Engineer: The target is a Helicobacter dihydroneopterin aldolase/epimerase domain-containing protein: MLIENYQLDVLIGTMVSEQSTPQPVLINLQVEYNYPHDHKGKDYLDYMDLLEVVQNKFATTQYPLLEQALEEITAWLKTCFPSITHIDMEIKKPQACQKALVGARLSQTFEG

The starting nanobody is: EVQLVESGGGLVQPGGSLTLSCAASGFTFSITVMAWYRQAPGKKRELVAGISKDGGTMYMDSVKGRFTISRDNAKNSVYLQMNSLRAEDTAVYYCAALDLRRGSRPPSREYWGQGTLVTVSS

Computed backbone of the complex, before any changes:
């Protein structure tokens, strides 16, 4: 499953202005998961559920660093969707650097 | 009607322990992701610990090794064992349920209890 350039306005960063004013971030998410062969329907991974969980995490938690957001959100996604076996997540801050698109990326494989 | 009722909060000295409990009703508890959040004065809520329907757990880094989340599906309850408490753990702790069983839009919802206060002070 692939999600590219999901845009959210979020509170993120250590600067005072970043803590009070939402800024846009661009999120790339690649998820691998075990697809159940049972016809139970409700165990299927829906990309809209993933996006809603990410949006809700940013709405309920303020992260000072991109790396902390990546670590907590990828772990939370695995908790919400136990069938996930691998997450590659990238968060970019297009307003953070005048001449570059900067961000952070985490790739995590889950054994269980 | 979804109900989440937290208990077990109180005043404790640094290094002490508390067990928080959350009694749940109004949904199928055994298939629901449960979590503990906390909110310190003047801060946004943060995820402390989560537990999947299959018993998989996650913790925020600052509580790893000190806090343990668990669930008892027979009692429709989730617990947070808090050890080695520190002043920075002072917060209102909220039980949360994430309902991922909706097969159409809107997709997921988080339900919240009213919170229980934990104060860590000497």
């Amino acid at each position: 499953m692939l999600i590219e350039n999901y845009q959210l306005d979020v509170l993120i960063g250590t600067m005072v202005s970043e803590q009070s004013t939402p800024q846009p971030v661009l999120i790339n998410l690649q998820v691998e998961y075990n697809y159940p062969h049972d016809h139970k329907g409700k165990d299927y991974l829906d990309y809209m559920d993933l996006l809603e969980v990410v949006q809700n995490k940013f709405a309920t938690t303020q992260y000072p660093l991109l790396e902390q957001a990546l670590e907590e959100i990828t772990a939370w996604l695995k908790t919400c969707f136990p069938s996930i076996t691998h997450i590659d997540m990238e968060i970019k801050k297009p307003q953070a650097c005048q001449k570059a698109l900067v961000g952070a990326r985490l790739s995590q494989t889950f054994e269980g | 009607e979804v109900q989440l009722v937290e208990s077990g909060g109180g005043l404790v000295q640094p290094g002490g322990s508390l067990t928080l409990s959350c009694a749940a009703s109004g949904f199928t508890f055994s298939i629901t992701v449960m979590a503990w959040y906390r909110q310190a004065p003047g801060k946004k809520r943060e995820l402390v610990a989560g537990i999947s329907k299959d018993g998989g757990t996650m913790y925020m880094d600052s509580v790893k090794g000190r806090f343990t989340i668990s669930r008892d599906n027979a009692k429709n309850s989730v617990y947070l064992q808090m050890n080695s408490l520190r002043a920075e753990d002072t917060a209102v702790y909220y039980c949360a349920a994430l309902d991922l069983r909706r097969g159409s839009r809107p997709p997921s919802r988080e339900y919240w209890g009213q919170g229980t206060l934990v104060t860590v002070s000497s």

All structures and binding effects discussed here are computed, not measured.

Numbering each chain sequentially, what does K53->N in the binder's CDR2 do?

Analyst: It underperforms the starting sequence in silico. A long, positive side chain becomes a short, neutral amide, but neither version is placed reliably on the target, so contacts can't explain the drop.

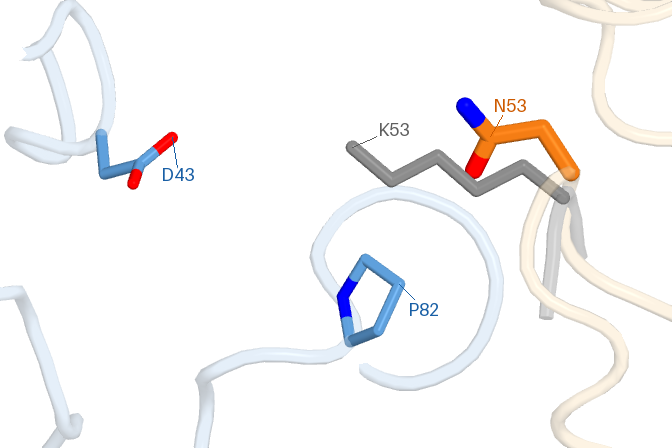
K53->N is shown with the old side chain in gray, the new one in orange, and target residues D43 and P82 in blue. Dashes in these pictures mark polar contacts in a single prediction; the text follows the consensus of the predictions, so the two can differ.

Engineer: What about E110->N in CDR3?

Analyst: This mutant also underperforms. The substitution removes a negative charge and shortens the side chain, with no dependable binding geometry before or after.

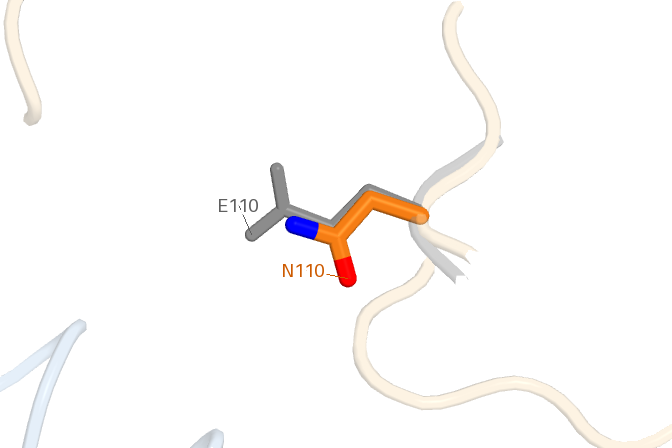
E110->N is shown in an overlay, with no target residue close enough to draw.

Engineer: How does M58->R in CDR2 fare?

Analyst: It underperforms the parent sequence. Flexible, hydrophobic methionine gives way to charged arginine, and where either would meet the target is uncertain.

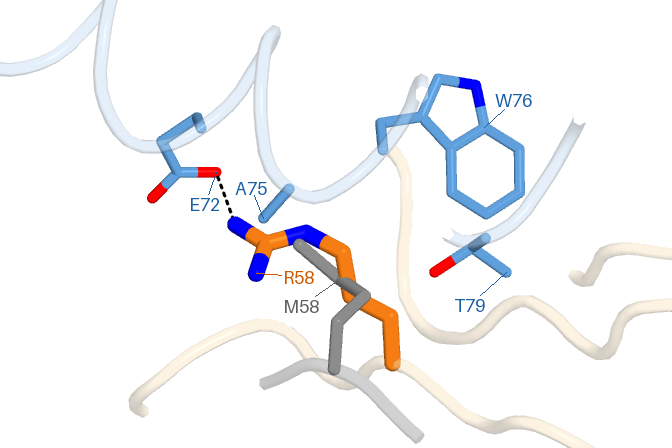
M58->R is shown with target residues E72, A75, W76 and T79.

Engineer: And P107->L in CDR3?

Analyst: Leucine underperforms proline in silico. Proline restricts the backbone, so losing it may loosen the loop, though there is no trustworthy complex to support that inference.

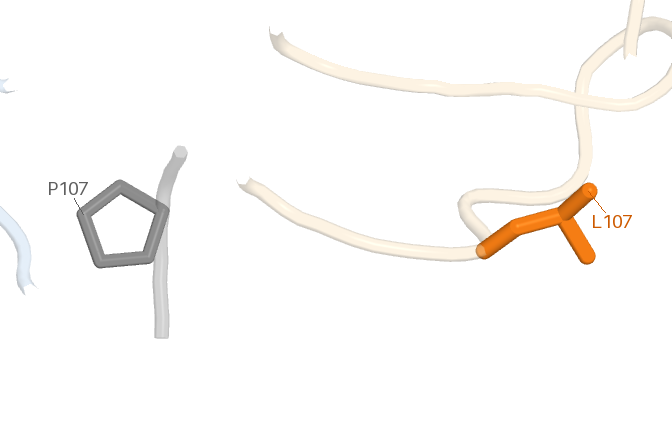
An overlay shows P107->L, with no target residue in drawing range.

Engineer: What happens with R105->N in the same loop?

Analyst: It comes out about level with the parent sequence, so R105 stays. The arginine has no well-defined place on the target, and the asparagine finds no consistent partner there.

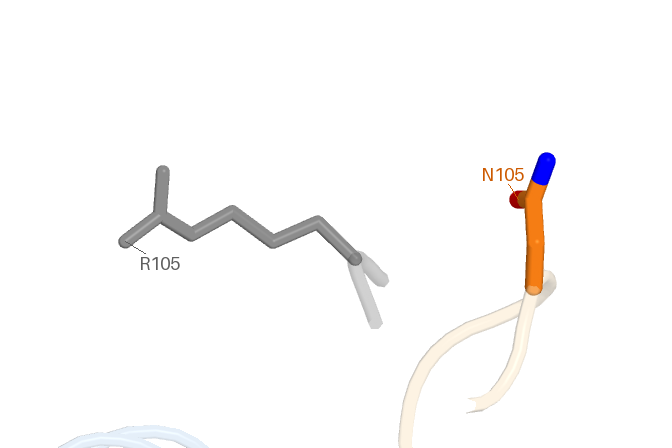
R105->N appears on superimposed binders, without nearby target residues.

Engineer: What does A35->Q in CDR1 do?

Analyst: The mutant underperforms in silico. Glutamine needs more room than alanine's methyl group and is more polar. Either could matter, but both complexes are too uncertain to tell.

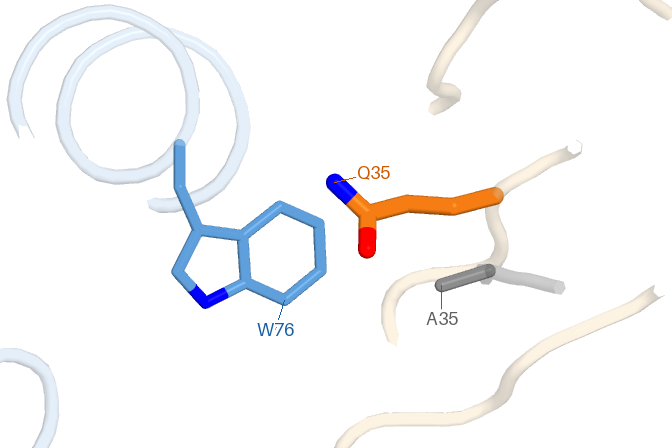
A35->Q is shown with target residue W76.

Engineer: How about S52->K in CDR2?

Analyst: That substitution underperforms. A small hydroxyl side chain becomes a long, positive one, and the binder's placement stays unresolved.

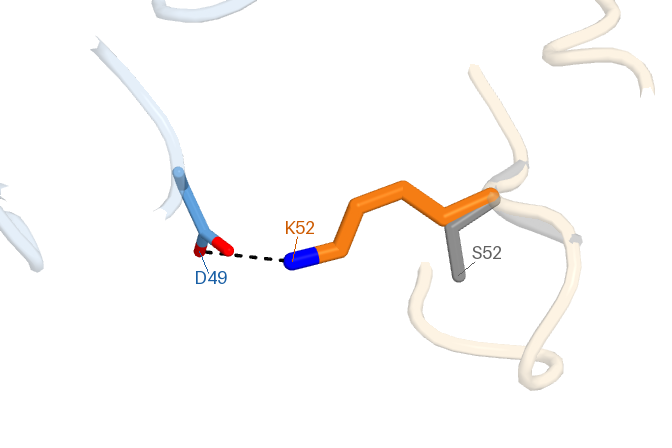
An overlay shows S52->K with target residue D49.

Engineer: And G50->H, also in CDR2?

Analyst: Histidine underperforms glycine in silico. It puts a ring where there was no side chain, which could crowd its neighbors, although no reliable contacts show this.

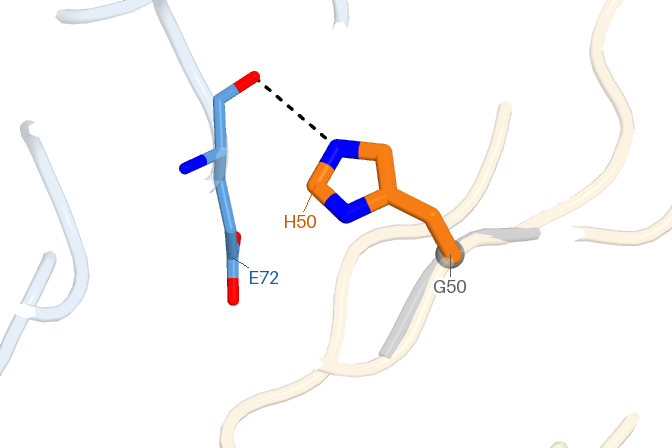
An overlay shows G50->H with target residue E72.

Engineer: What does G50->N do at that position?

Analyst: It underperforms too, again without a settled orientation on the target. Asparagine is smaller than histidine, so perhaps even a modest side chain is unwelcome here.

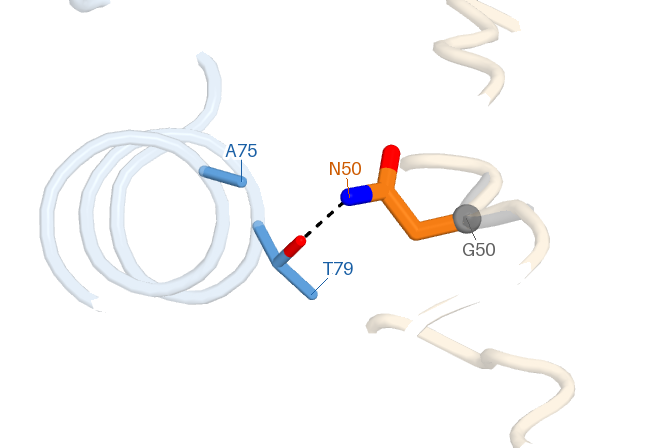
G50->N appears in an overlay with target residues A75 and T79.

Engineer: What about its neighbor, I51->S?

Analyst: In silico, it underperforms the parent sequence, which is still the starting nanobody. This isoleucine usually points into a nanobody's core, so serine might weaken the fold beneath CDR2. The uncertain complexes offer no explanation of their own.

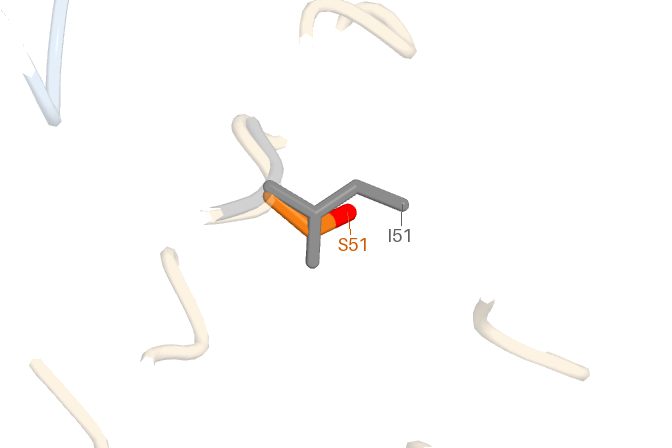
I51->S is shown in an overlay, with no target residue near enough to include.

Engineer: How does L98->Y in CDR3 fare?

Analyst: It outperforms the parent sequence by a wide margin in silico and is carried forward. With leucine the binder has no convincing placement. With tyrosine it takes up a defined one, and Y98 rests against the target's helical residues V53, N56 and W76.

A broad aromatic ring suits valine and tryptophan, while the hydroxyl is compatible with a polar neighbor such as asparagine. That fit plausibly anchors the binder.

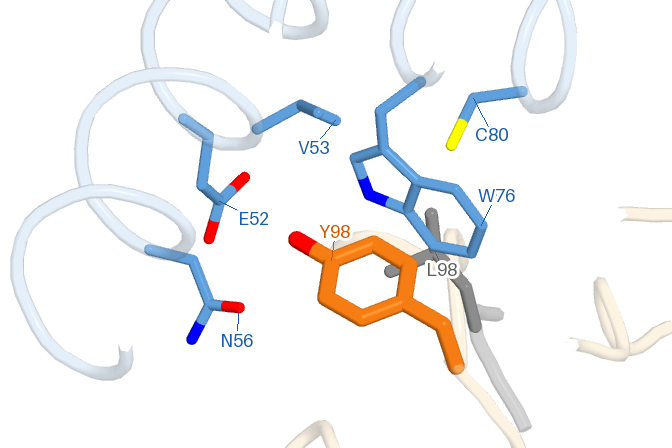
L98->Y is shown with target residues E52, V53, N56, W76 and C80.

Engineer: With Y98 in the parent sequence, what does E110->Q do?

Analyst: It underperforms heavily in silico. The binder's E110 lies against target T60, whereas the mutant loses its defined placement altogether. Glutamine is nearly the same size, and asparagine also underperforms here in the starting background, so the negative charge may matter. The T60 contact alone doesn't explain why.

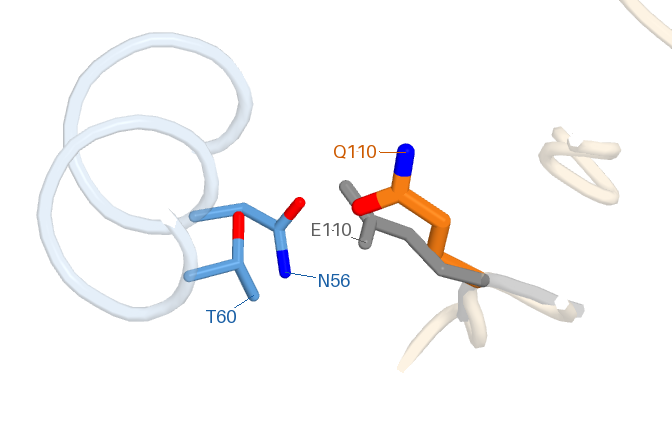
An overlay shows E110->Q with target residues N56 and T60.

Engineer: And G50->L in CDR2?

Analyst: This mutant underperforms by a large margin. The binder's G50 only grazes target T79, and with leucine no reliable complex emerges. Since histidine, asparagine and leucine all trail glycine despite their different chemistry, the position probably needs either the empty space or glycine's backbone freedom.

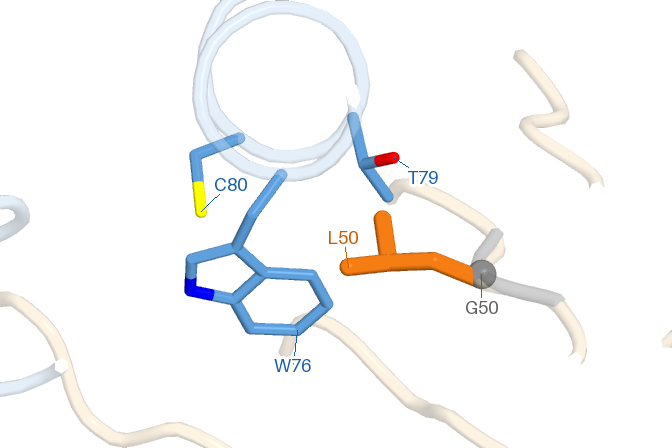
G50->L appears in an overlay with target residues W76, T79 and C80.

Engineer: What comes of A35->Y in CDR1?

Analyst: Tyrosine greatly underperforms alanine in silico. The binder's A35 nestles against target W76, and the mutant no longer docks convincingly. The likely reading, which also fits glutamine, is that a small residue leaves room for the tryptophan and a large one takes that room away.

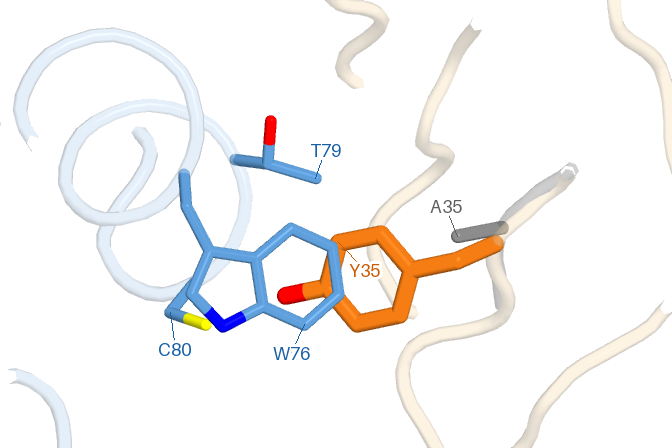
An overlay shows A35->Y with target residues W76, T79 and C80.

Engineer: How about M58->V in CDR2?

Analyst: It outperforms the parent sequence in silico and replaces it. Methionine touches target A75, T79 and F110. The shorter, branched valine keeps A75 and T79, gives up F110 and meets K78.

Contacts shift elsewhere too. The binder's L100 now leans on target F81, and its S108 hydrogen-bonds to target E52. Its R102 trades a salt bridge with target D46 for contact with D49. Binder V33 parts from target C80, and binder E110 from target T60. The gain may therefore come from a wider resettling of the interface as much as from valine itself.

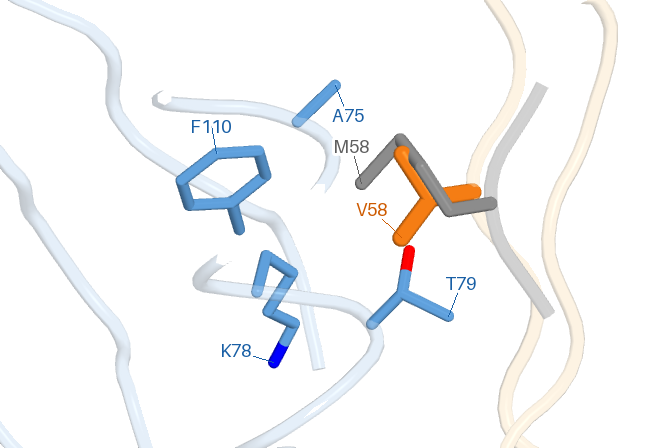
M58->V is shown with target residues A75, K78, T79 and F110.

Engineer: What does V58->Q do from there?

Analyst: Glutamine outperforms valine in silico and is kept. It holds on to target A75, K78 and T79 and also reaches F110. In the binder's framework, K44 gains contact with target Q62, while D61 settles against target E71 and forms a hydrogen bond involving the backbone.

Glutamine has roughly methionine's reach but a neutral, polar tip, which may suit a patch mixing hydrophobic and polar groups. Length alone can't be the reason, since valine outperforms methionine. Arginine may be too large or too positive beside target K78, though that mutant lacks Y98 and isn't directly comparable.

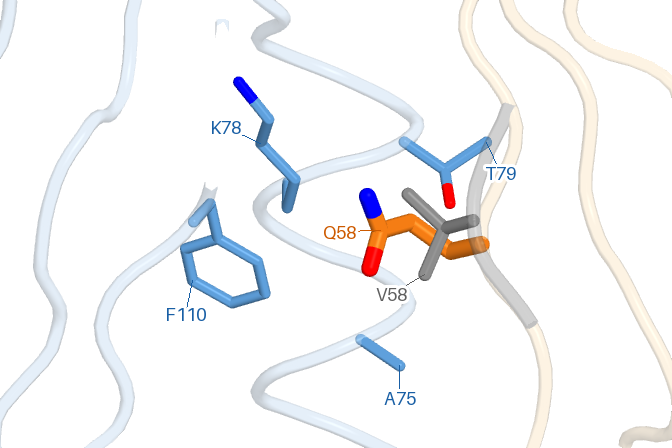
V58->Q is shown with target residues A75, K78, T79 and F110.

Engineer: Which sequence is best overall?

Analyst: The one carrying L98->Y + M58->Q relative to the start: EVQLVESGGGLVQPGGSLTLSCAASGFTFSITVMAWYRQAPGKKRELVAGISKDGGTQYMDSVKGRFTISRDNAKNSVYLQMNSLRAEDTAVYYCAAYDLRRGSRPPSREYWGQGTLVTVSS

It far outperforms the starting nanobody in silico, and its interface is predicted with moderate confidence.

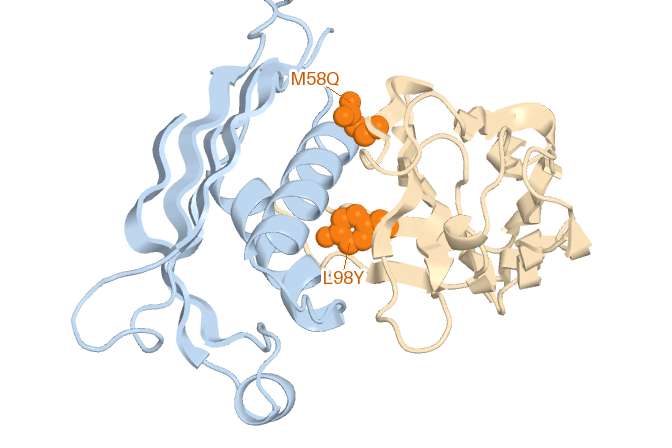
The whole complex is shown with the target in pale blue, the binder in pale orange, and the binder's Q58 and Y98 side chains as orange spheres.

Engineer: So what does this target want from a binder?

Analyst: The predictions favor covering the helical surface around target W76 and C80 with side chains of complementary size. Tyrosine at binder position 98 brings the largest gain. In the best design it lies against W76 and C80, having shifted away from V53 and N56. The binder's V33, A35 and L47 also meet W76, and its hydrophobic L100 covers target C80 and F81. At position 58, neutral glutamine is the preferred residue among those compared, spanning target A75, K78, T79 and F110.

Around that center, the modelled interface is more polar. Binder Y37 and S108 hydrogen-bond to target K57 and E52, and backbone hydrogen bonds link binder L47, D61 and G103 to target E72, E71 and D49, respectively. D61 also brings its negative charge close to E71, a possible liability that no mutant tests.

The predictions favor keeping the binder's A35 small, G50 as glycine and E110 as glutamate, even though E110 ends up without a target contact. Bulk at 35 or 50 and a neutral amide at 110 are the clearest things to avoid, because they underperform both with and without Y98.